We start with a nanobody modelled with all three CDR loops against a largely helical patch of pantoate--beta-alanine ligase (AMP-forming) from Pseudomonadota.

Here is the target: MADILEGAFRPGFFVGVSTVVHKLFNIVQPTYTFFGQKDISQCILIQRMVRDLNMPVNVKVCPTIREHDGLAMSSRNGYLGTSERIQAAQLQQALADIVAAVQAGEHDVEALCAKARRHLNMGGWRVDYIALRDAATLGTTTSDSARLVVLGAAWMGKTRLIDNLDFTPSAQT

And the starting design: QLQLVESGGGLVQAGGSMRLSCAASRNIAGDYMGWHRQAPGKQRELVAKIHLQKTDYADSVKGRFTISRDNTKNTVYLQMNSLKVEDTAVYYCAAWDWLTDKLYWGQGTQVTVSS

Modelled complex:
Amino acid sequence: MADILEGAFRPGFFVGVSTVVHKLFNIVQPTYTFFGQKDISQCILIQRMVRDLNMPVNVKVCPTIREHDGLAMSSRNGYLGTSERIQAAQLQQALADIVAAVQAGEHDVEALCAKARRHLNMGGWRVDYIALRDAATLGTTTSDSARLVVLGAAWMGKTRLIDNLDFTPSAQT
Amino acid sequence: QLQLVESGGGLVQAGGSMRLSCAASRNIAGDYMGWHRQAPGKQRELVAKIHLQKTDYADSVKGRFTISRDNTKNTVYLQMNSLKVEDTAVYYCAAWDWLTDKLYWGQGTQVTVSS
Repeated sequence: MADILEGAFRPGFFVGVSTVVHKLFNIVQPTYTFFGQKDISQCILIQRMVRDLNMPVNVKVCPTIREHDGLAMSSRNGYLGTSERIQAAQLQQALADIVAAVQAGEHDVEALCAKARRHLNMGGWRVDYIALRDAATLGTTTSDSARLVVLGAAWMGKTRLIDNLDFTPSAQT
Repeated sequence: QLQLVESGGGLVQAGGSMRLSCAASRNIAGDYMGWHRQAPGKQRELVAKIHLQKTDYADSVKGRFTISRDNTKNTVYLQMNSLKVEDTAVYYCAAWDWLTDKLYWGQGTQVTVSS
């Protein structure tokens, strides 16, 4: 798995998340636990922890719920000013444009992501990453990948936004 | 393929206002969009551009012209205030597709400012 995504930009974060969630599972002992897909790296981390430690917890990943313009719903959206709220969907739109290009038959993943990073950076964002990955592992895509995910993290001023879109590639024959 | 269709041009008195529209055939929320103009006998020049969070204007129109877009209508606007005779030109909408690096132009709309 590539460690250049959220793990590279937030050192120690995933160790802290694993520790807290592990303690909560031991204290609460849930049969089911639910995580939102918007934080896909966290979802995959927790799924791997549960699998590797043989924990008796069923992890459910819930689809991201979105506002009318595609912005992922978050309790933090209420802190966006009026101008910031209008622009916040630009990250999601760039990810959606990558999905559309892949579905239309574009296979040069690195070129698509590089163009998207340049596009956002030239438009006033500060991009941490834009990547297309295997949706189950966050690893490099293969011809055997059943689902893909495009994911991004970027700053709009002092606000950092993350999002992802998973999909089944339609261009493979 | 991206098609751009300008409208809103015509005759206006000096000091007046006019709003140009550019309707796009697809979603343009993430596109680089611009207005250019070409006066008789002159080279085509950039008037205004919008790209995500950034706008920019030619010095000759700053404070008088405003570019904006409505992504729900796939439309870019140019609001032109305090018009001068030297603003007389054919105005063209342009779009730059960041995925393909292709540049698209509309057919143009005439703006004539009379004294």

Every structure and binding change here comes from computer prediction, not measurement. Numbering is sequential along each chain, not by antibody convention.

The binder gathers around target H119, reaching it with G30 in CDR1, H51 and L52 in CDR2, and W98 in CDR3. We compare each design with the reference, the best so far, and every edit is on the binder.

First come L to I at position 52 and K to S at position 54. L52 lies against target Q90, H119, L120 and G123, and K54 against G123. Predicted binding is weaker, with no reliable pose to explain why.

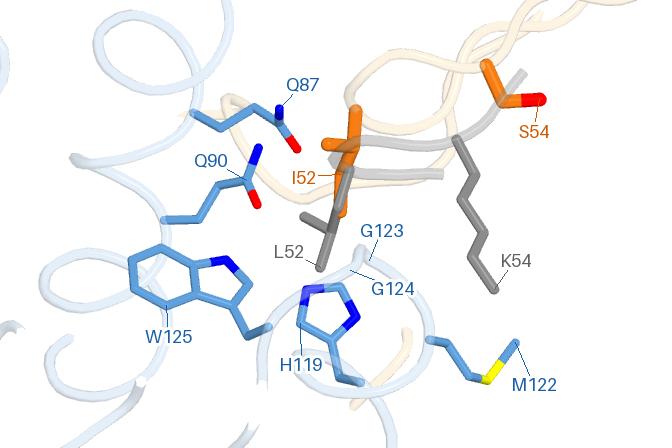
The edits at 52 and 54 near target Q90 and G123, with old side chains gray, new ones orange and target residues blue. Throughout, dashed lines are the polar contacts of just the one model drawn; a bond that most other predictions lack is treated as absent in the text.

Next are G to T at position 30, H to Q at position 51 and L to F at position 52. All three original residues touch target H119. The combination is predicted to be deleterious. Its placement is uncertain, and no single edit can be blamed.

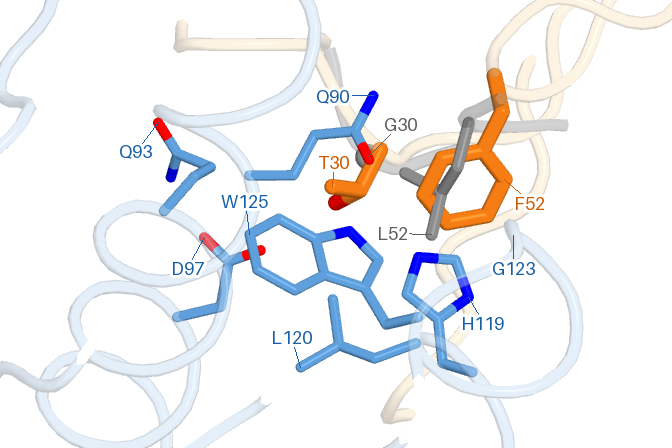
The edits at 30 and 52 beside target D97 and H119.

Now take H to Y at position 51, K to N at position 54 and L to D at position 99. H51 hydrogen-bonds to the target's H119 backbone, while K54 and L99 meet target G123 and L112, respectively. These edits are predicted to diminish binding. No clear pose emerges, though aspartate may suit a leucine's surroundings poorly.

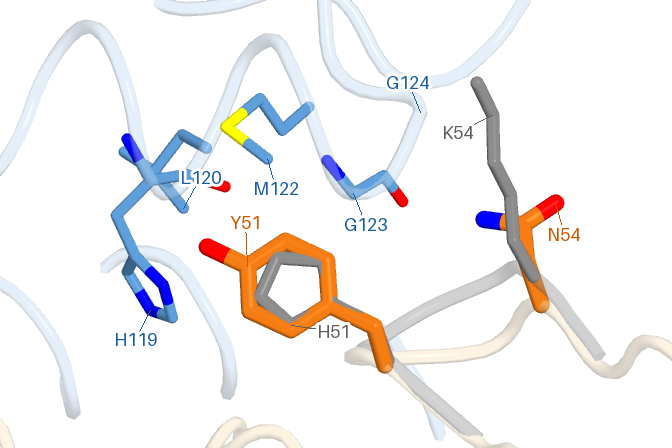
The edits at 51 and 54, overlaid on the reference pose near target H119 and G123.

Within CDR2, we have L to F at position 52, Q to N at position 53 and K to I at position 54. Each original residue contacts target G123, Q53 through a hydrogen bond between backbones. This set is predicted to destabilize the complex, leaving no dependable contacts to interpret.

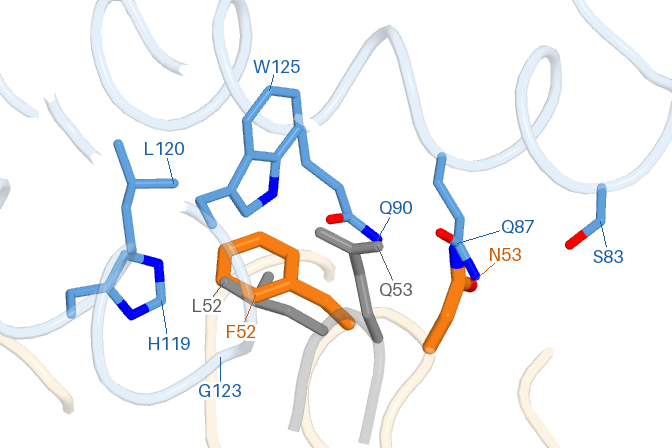
The edits at 52 and 53 on the reference pose, near target Q87 and Q90.

Still from the start, we make A to R at position 29 and Q to S at position 53. A29 has no steady partner, while Q53 touches target Q87 and G123. Predicted binding is stronger, and this becomes the reference. R29 hydrogen-bonds to target Q93 and forms a salt bridge with D97, while S53 hydrogen-bonds to target Q90. Engaging this helix probably helps, though either edit could be responsible.

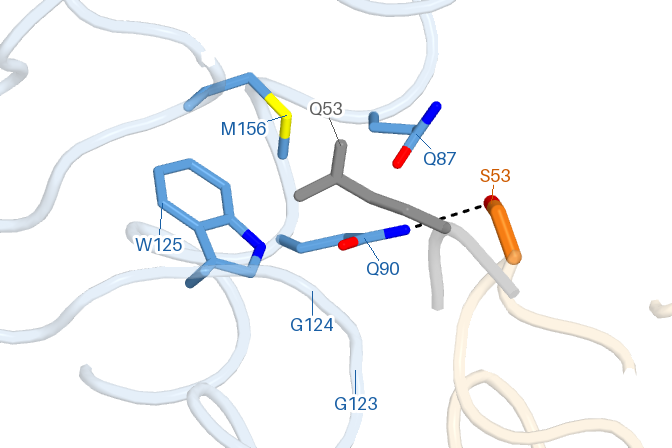
Q to S at position 53, near target Q87 and Q90.

Consider K to L at position 54, W to L at position 98 and D to Y at position 101. K54 touches target G123, W98 spans target D97, K115, A116 and H119, and binder D101 pairs with target R118. Predicted binding is far weaker. The pose is unresolved, but losing a broad ring and a salt bridge could both matter.

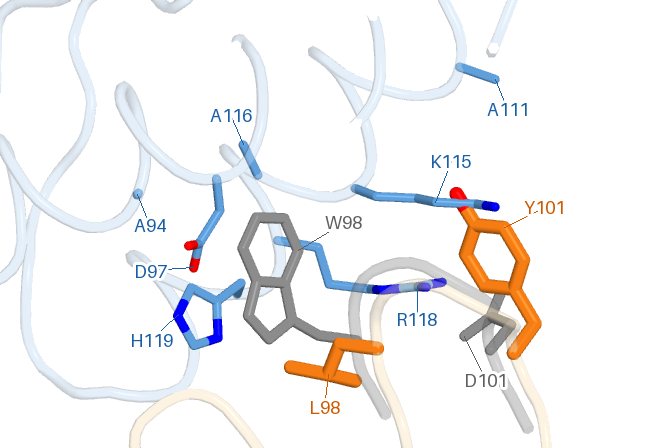
The edits at 98 and 101 on the reference pose, near target D97, R118 and H119.

Then come R to S at position 29, H to Q at position 51 and K to T at position 54. R29 engages target Q93 and D97, H51 target H119 and M122, and K54 target G123. The design is predicted to be strongly deleterious, and its uncertain placement leaves the cause open.

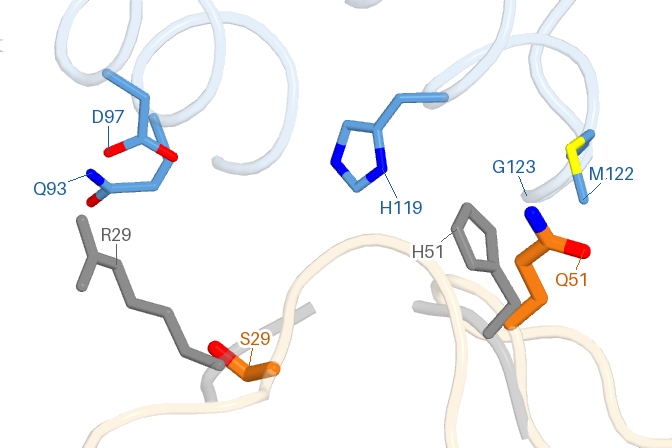
The edits at 29 and 51 on the reference pose, near target D97 and H119.

We pair R to S at position 29 with W to Y at position 98. Both outgoing residues contact target D97. The pair is predicted to diminish binding sharply. There is no trustworthy pose, but keeping an aromatic ring at 98 is apparently insufficient here.

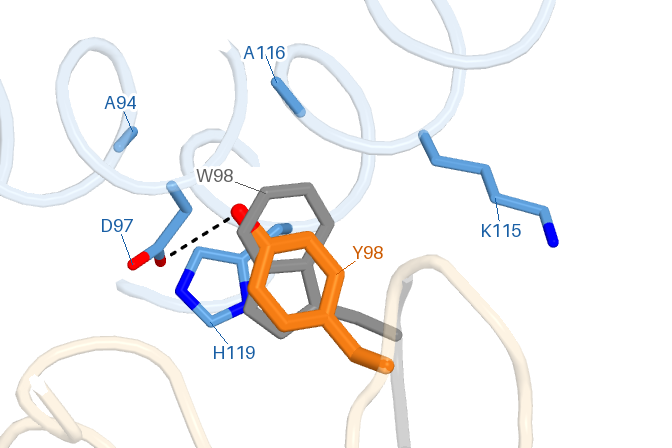
W to Y at position 98, among target D97, K115 and H119.

Next we combine G to T at position 30, Y to I at position 32 and S to Q at position 53. G30 grazes target H119, Y32 has no lasting contact, and S53 meets target Q87 and Q90. Together they are predicted to stabilize the complex, and all three join R29 in the reference.

T30 rests on target Q93 and hydrogen-bonds to D97, while I32 leans on target H119. The restored Q53 regains its backbone bond to target G123 and reaches G124, W125 and M156. These gains seem to outweigh losses that include binder D101's salt bridge to target R118.

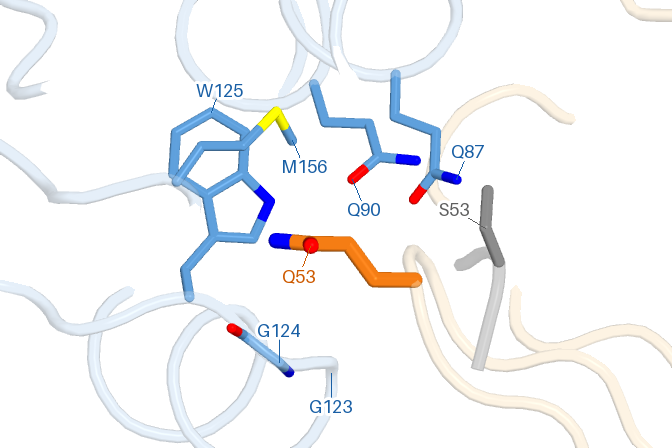
S to Q at position 53, near target G123, W125 and M156.

Now we have R to A at position 29 and L to P at position 99. In this reference, R29 hydrogen-bonds to target Q93 and the D69 backbone, while L99 touches target D97, A101 and K115. Predicted binding is much weaker. No pose is convincing, though proline could distort CDR3.

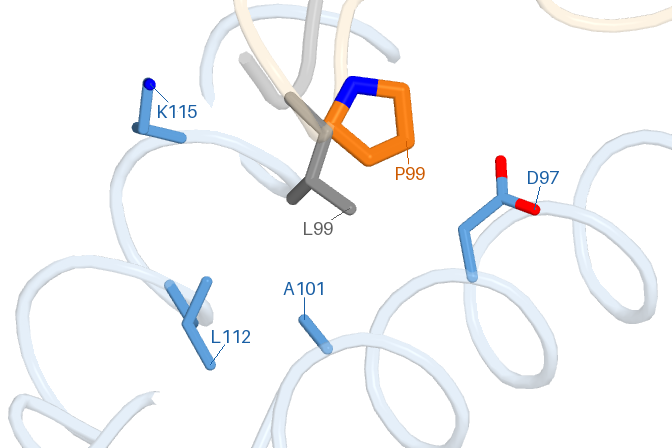
L to P at position 99 on the reference pose, near target A101 and K115.

Take H to I at position 51 alone. H51 hydrogen-bonds to target H119, including its backbone, and lies against M122 and G123. The edit is predicted to destabilize the complex severely. Of these partners I51 keeps only M122, and binder Q53 loses its backbone pairing with target G123. Histidine's polar ring probably anchors CDR2 through bonds that a hydrocarbon side chain cannot make.

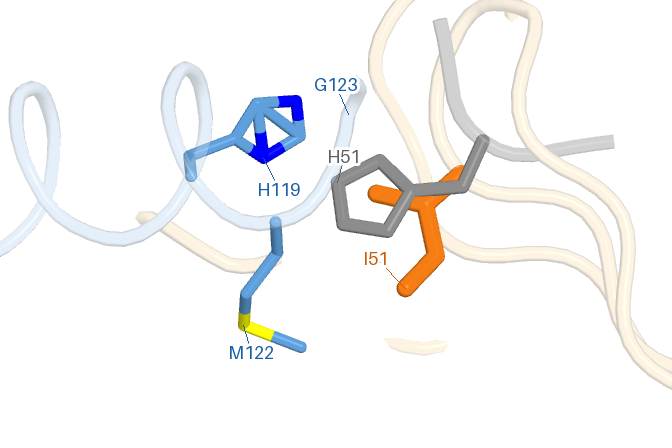
H to I at position 51, beside target H119, M122 and G123.

We turn to I to L at position 32 and L to D at position 99. I32 touches target H119, and L99 sits against target D97 and A101. This is predicted to be highly deleterious. Without a settled pose, repulsion between the new aspartate and target D97 is only a possibility.

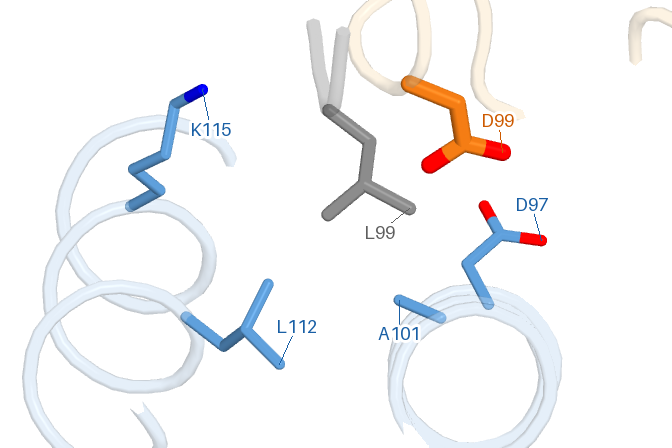
L to D at position 99 on the reference pose, near target D97 and A101.

Next is R to V at position 29, replacing the side chain that bonds to target Q93 and the D69 backbone. The edit is predicted to boost binding, and V29 enters the reference. Valine nestles against target Q90 and Q93, while binder Q53 and W98 gain hydrogen bonds to target Q90 and D97, respectively. Although some packing elsewhere is lost, a compact branched group may fit this helix better than flexible arginine.

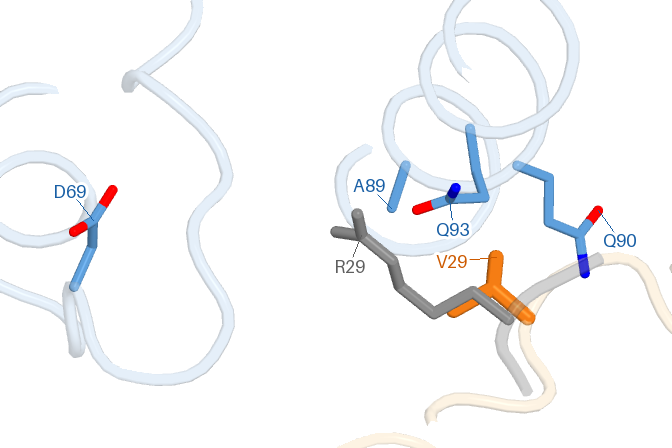
R to V at position 29, near target D69, Q90 and Q93.

Consider L to I at position 52, K to M at position 54 and L to R at position 99. L52 contacts target Q90, H119, L120 and G123, K54 target G123 and G124, and L99 target D97, A101 and K115. Predicted binding is far weaker. M54 keeps the same partners, but I52 loses target H119 and L120, and R99 loses target A101 while forming a salt bridge with D97. That charge pair apparently cannot repay the lost packing and the hydrogen bonds lost at binder Q53 and W98.

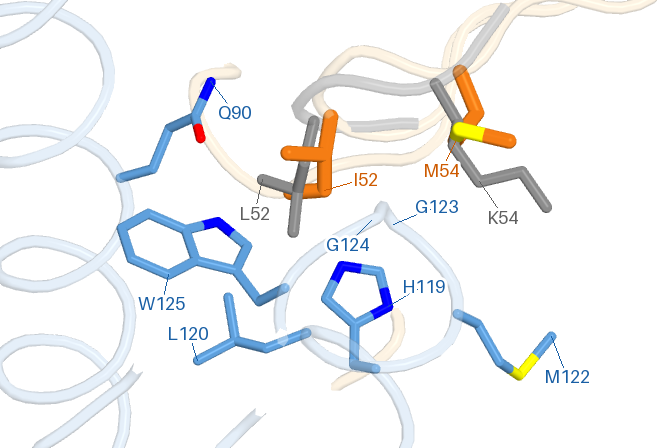
The edits at 52 and 54, near target H119, L120 and G123.

Then we make V to A at position 29, T to N at position 30 and H to Q at position 51. V29 and T30 share target Q93, while T30 and H51 bond to target H119. The set is predicted to diminish binding greatly. Q51 retains histidine's contacts, but A29 only brushes target Q93, and N30 trades the bond to target D97 for bonds to the helix backbone. A poorer CDR1 fit is plausible, though Q51 may contribute.

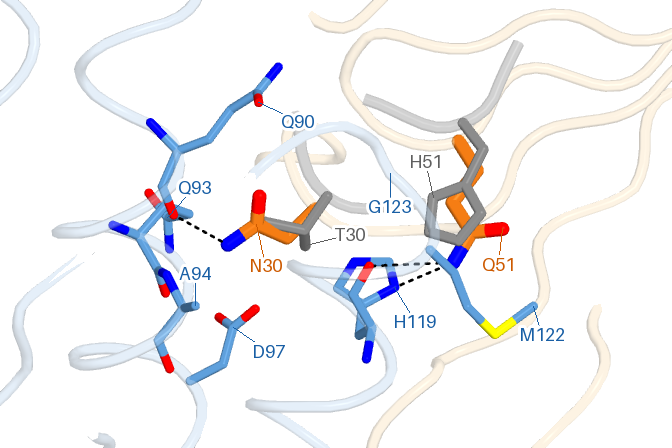
The edits at 30 and 51, near target Q93, D97 and H119.

Another design carries V to A at position 29, H to F at position 51 and D to M at position 101. V29 meets target Q90 and Q93, H51 holds target H119, and binder D101 now pairs with target K115. It is predicted to be very deleterious. The pose is doubtful, but neither phenylalanine nor methionine could reproduce those polar interactions.

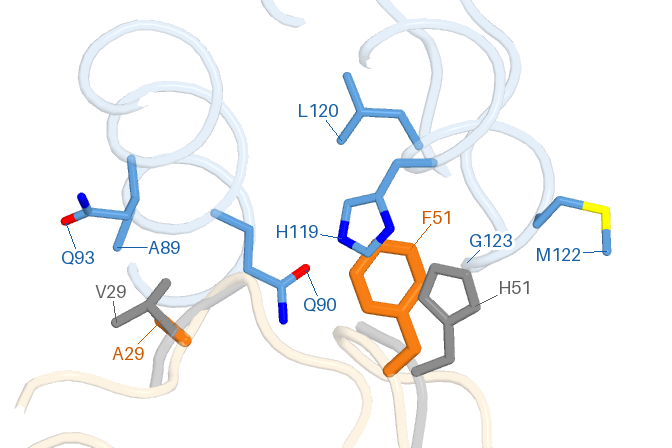
The edits at 29 and 51 on the reference pose, near target Q93 and H119.

Now take L to H at position 52, W to E at position 98 and D to N at position 101. L52 and W98 both touch target H119, and W98 and D101 engage target K115. Predicted binding is much weaker. No reliable arrangement appears, though glutamate would sacrifice ring packing and might repel target D97.

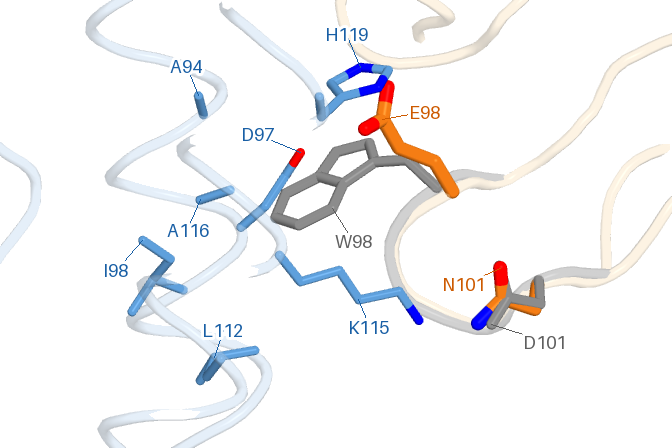
The edits at 98 and 101 on the reference pose, near target D97 and K115.

The best design in this series carries A to V at position 29, G to T at position 30 and Y to I at position 32. Its predicted binding is far stronger than the start's, and its interface is confidently modelled.

Its sequence is: QLQLVESGGGLVQAGGSMRLSCAASRNIVTDIMGWHRQAPGKQRELVAKIHLQKTDYADSVKGRFTISRDNTKNTVYLQMNSLKVEDTAVYYCAAWDWLTDKLYWGQGTQVTVSS

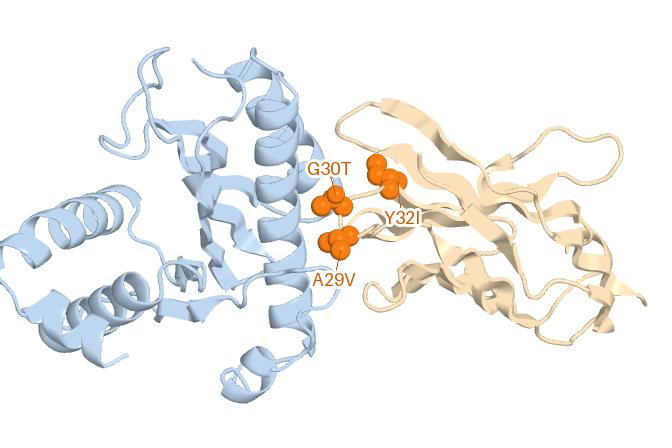
The final complex, with the target pale blue, the binder pale orange and side chains differing from the start as orange spheres.

So what does this target want? The predictions favor surrounding target H119 with a hydrogen-bonding histidine at binder position 51 and the nonpolar surfaces of I32, L52 and W98. Along the target helix from Q90 to D97, they favor compact, branched V29 and T30, the latter offering a hydroxyl. Binder Q53 and K54 follow the target's G123 region, L99 covers target A101, and the acidic binder D101 pairs with target K115.

The clearest thing to avoid is replacing H51 with a nonpolar residue such as isoleucine. The predictions also disfavor reshaping L52, shrinking W98, or putting charge or proline at 99, although those lessons come from combined edits and are less certain.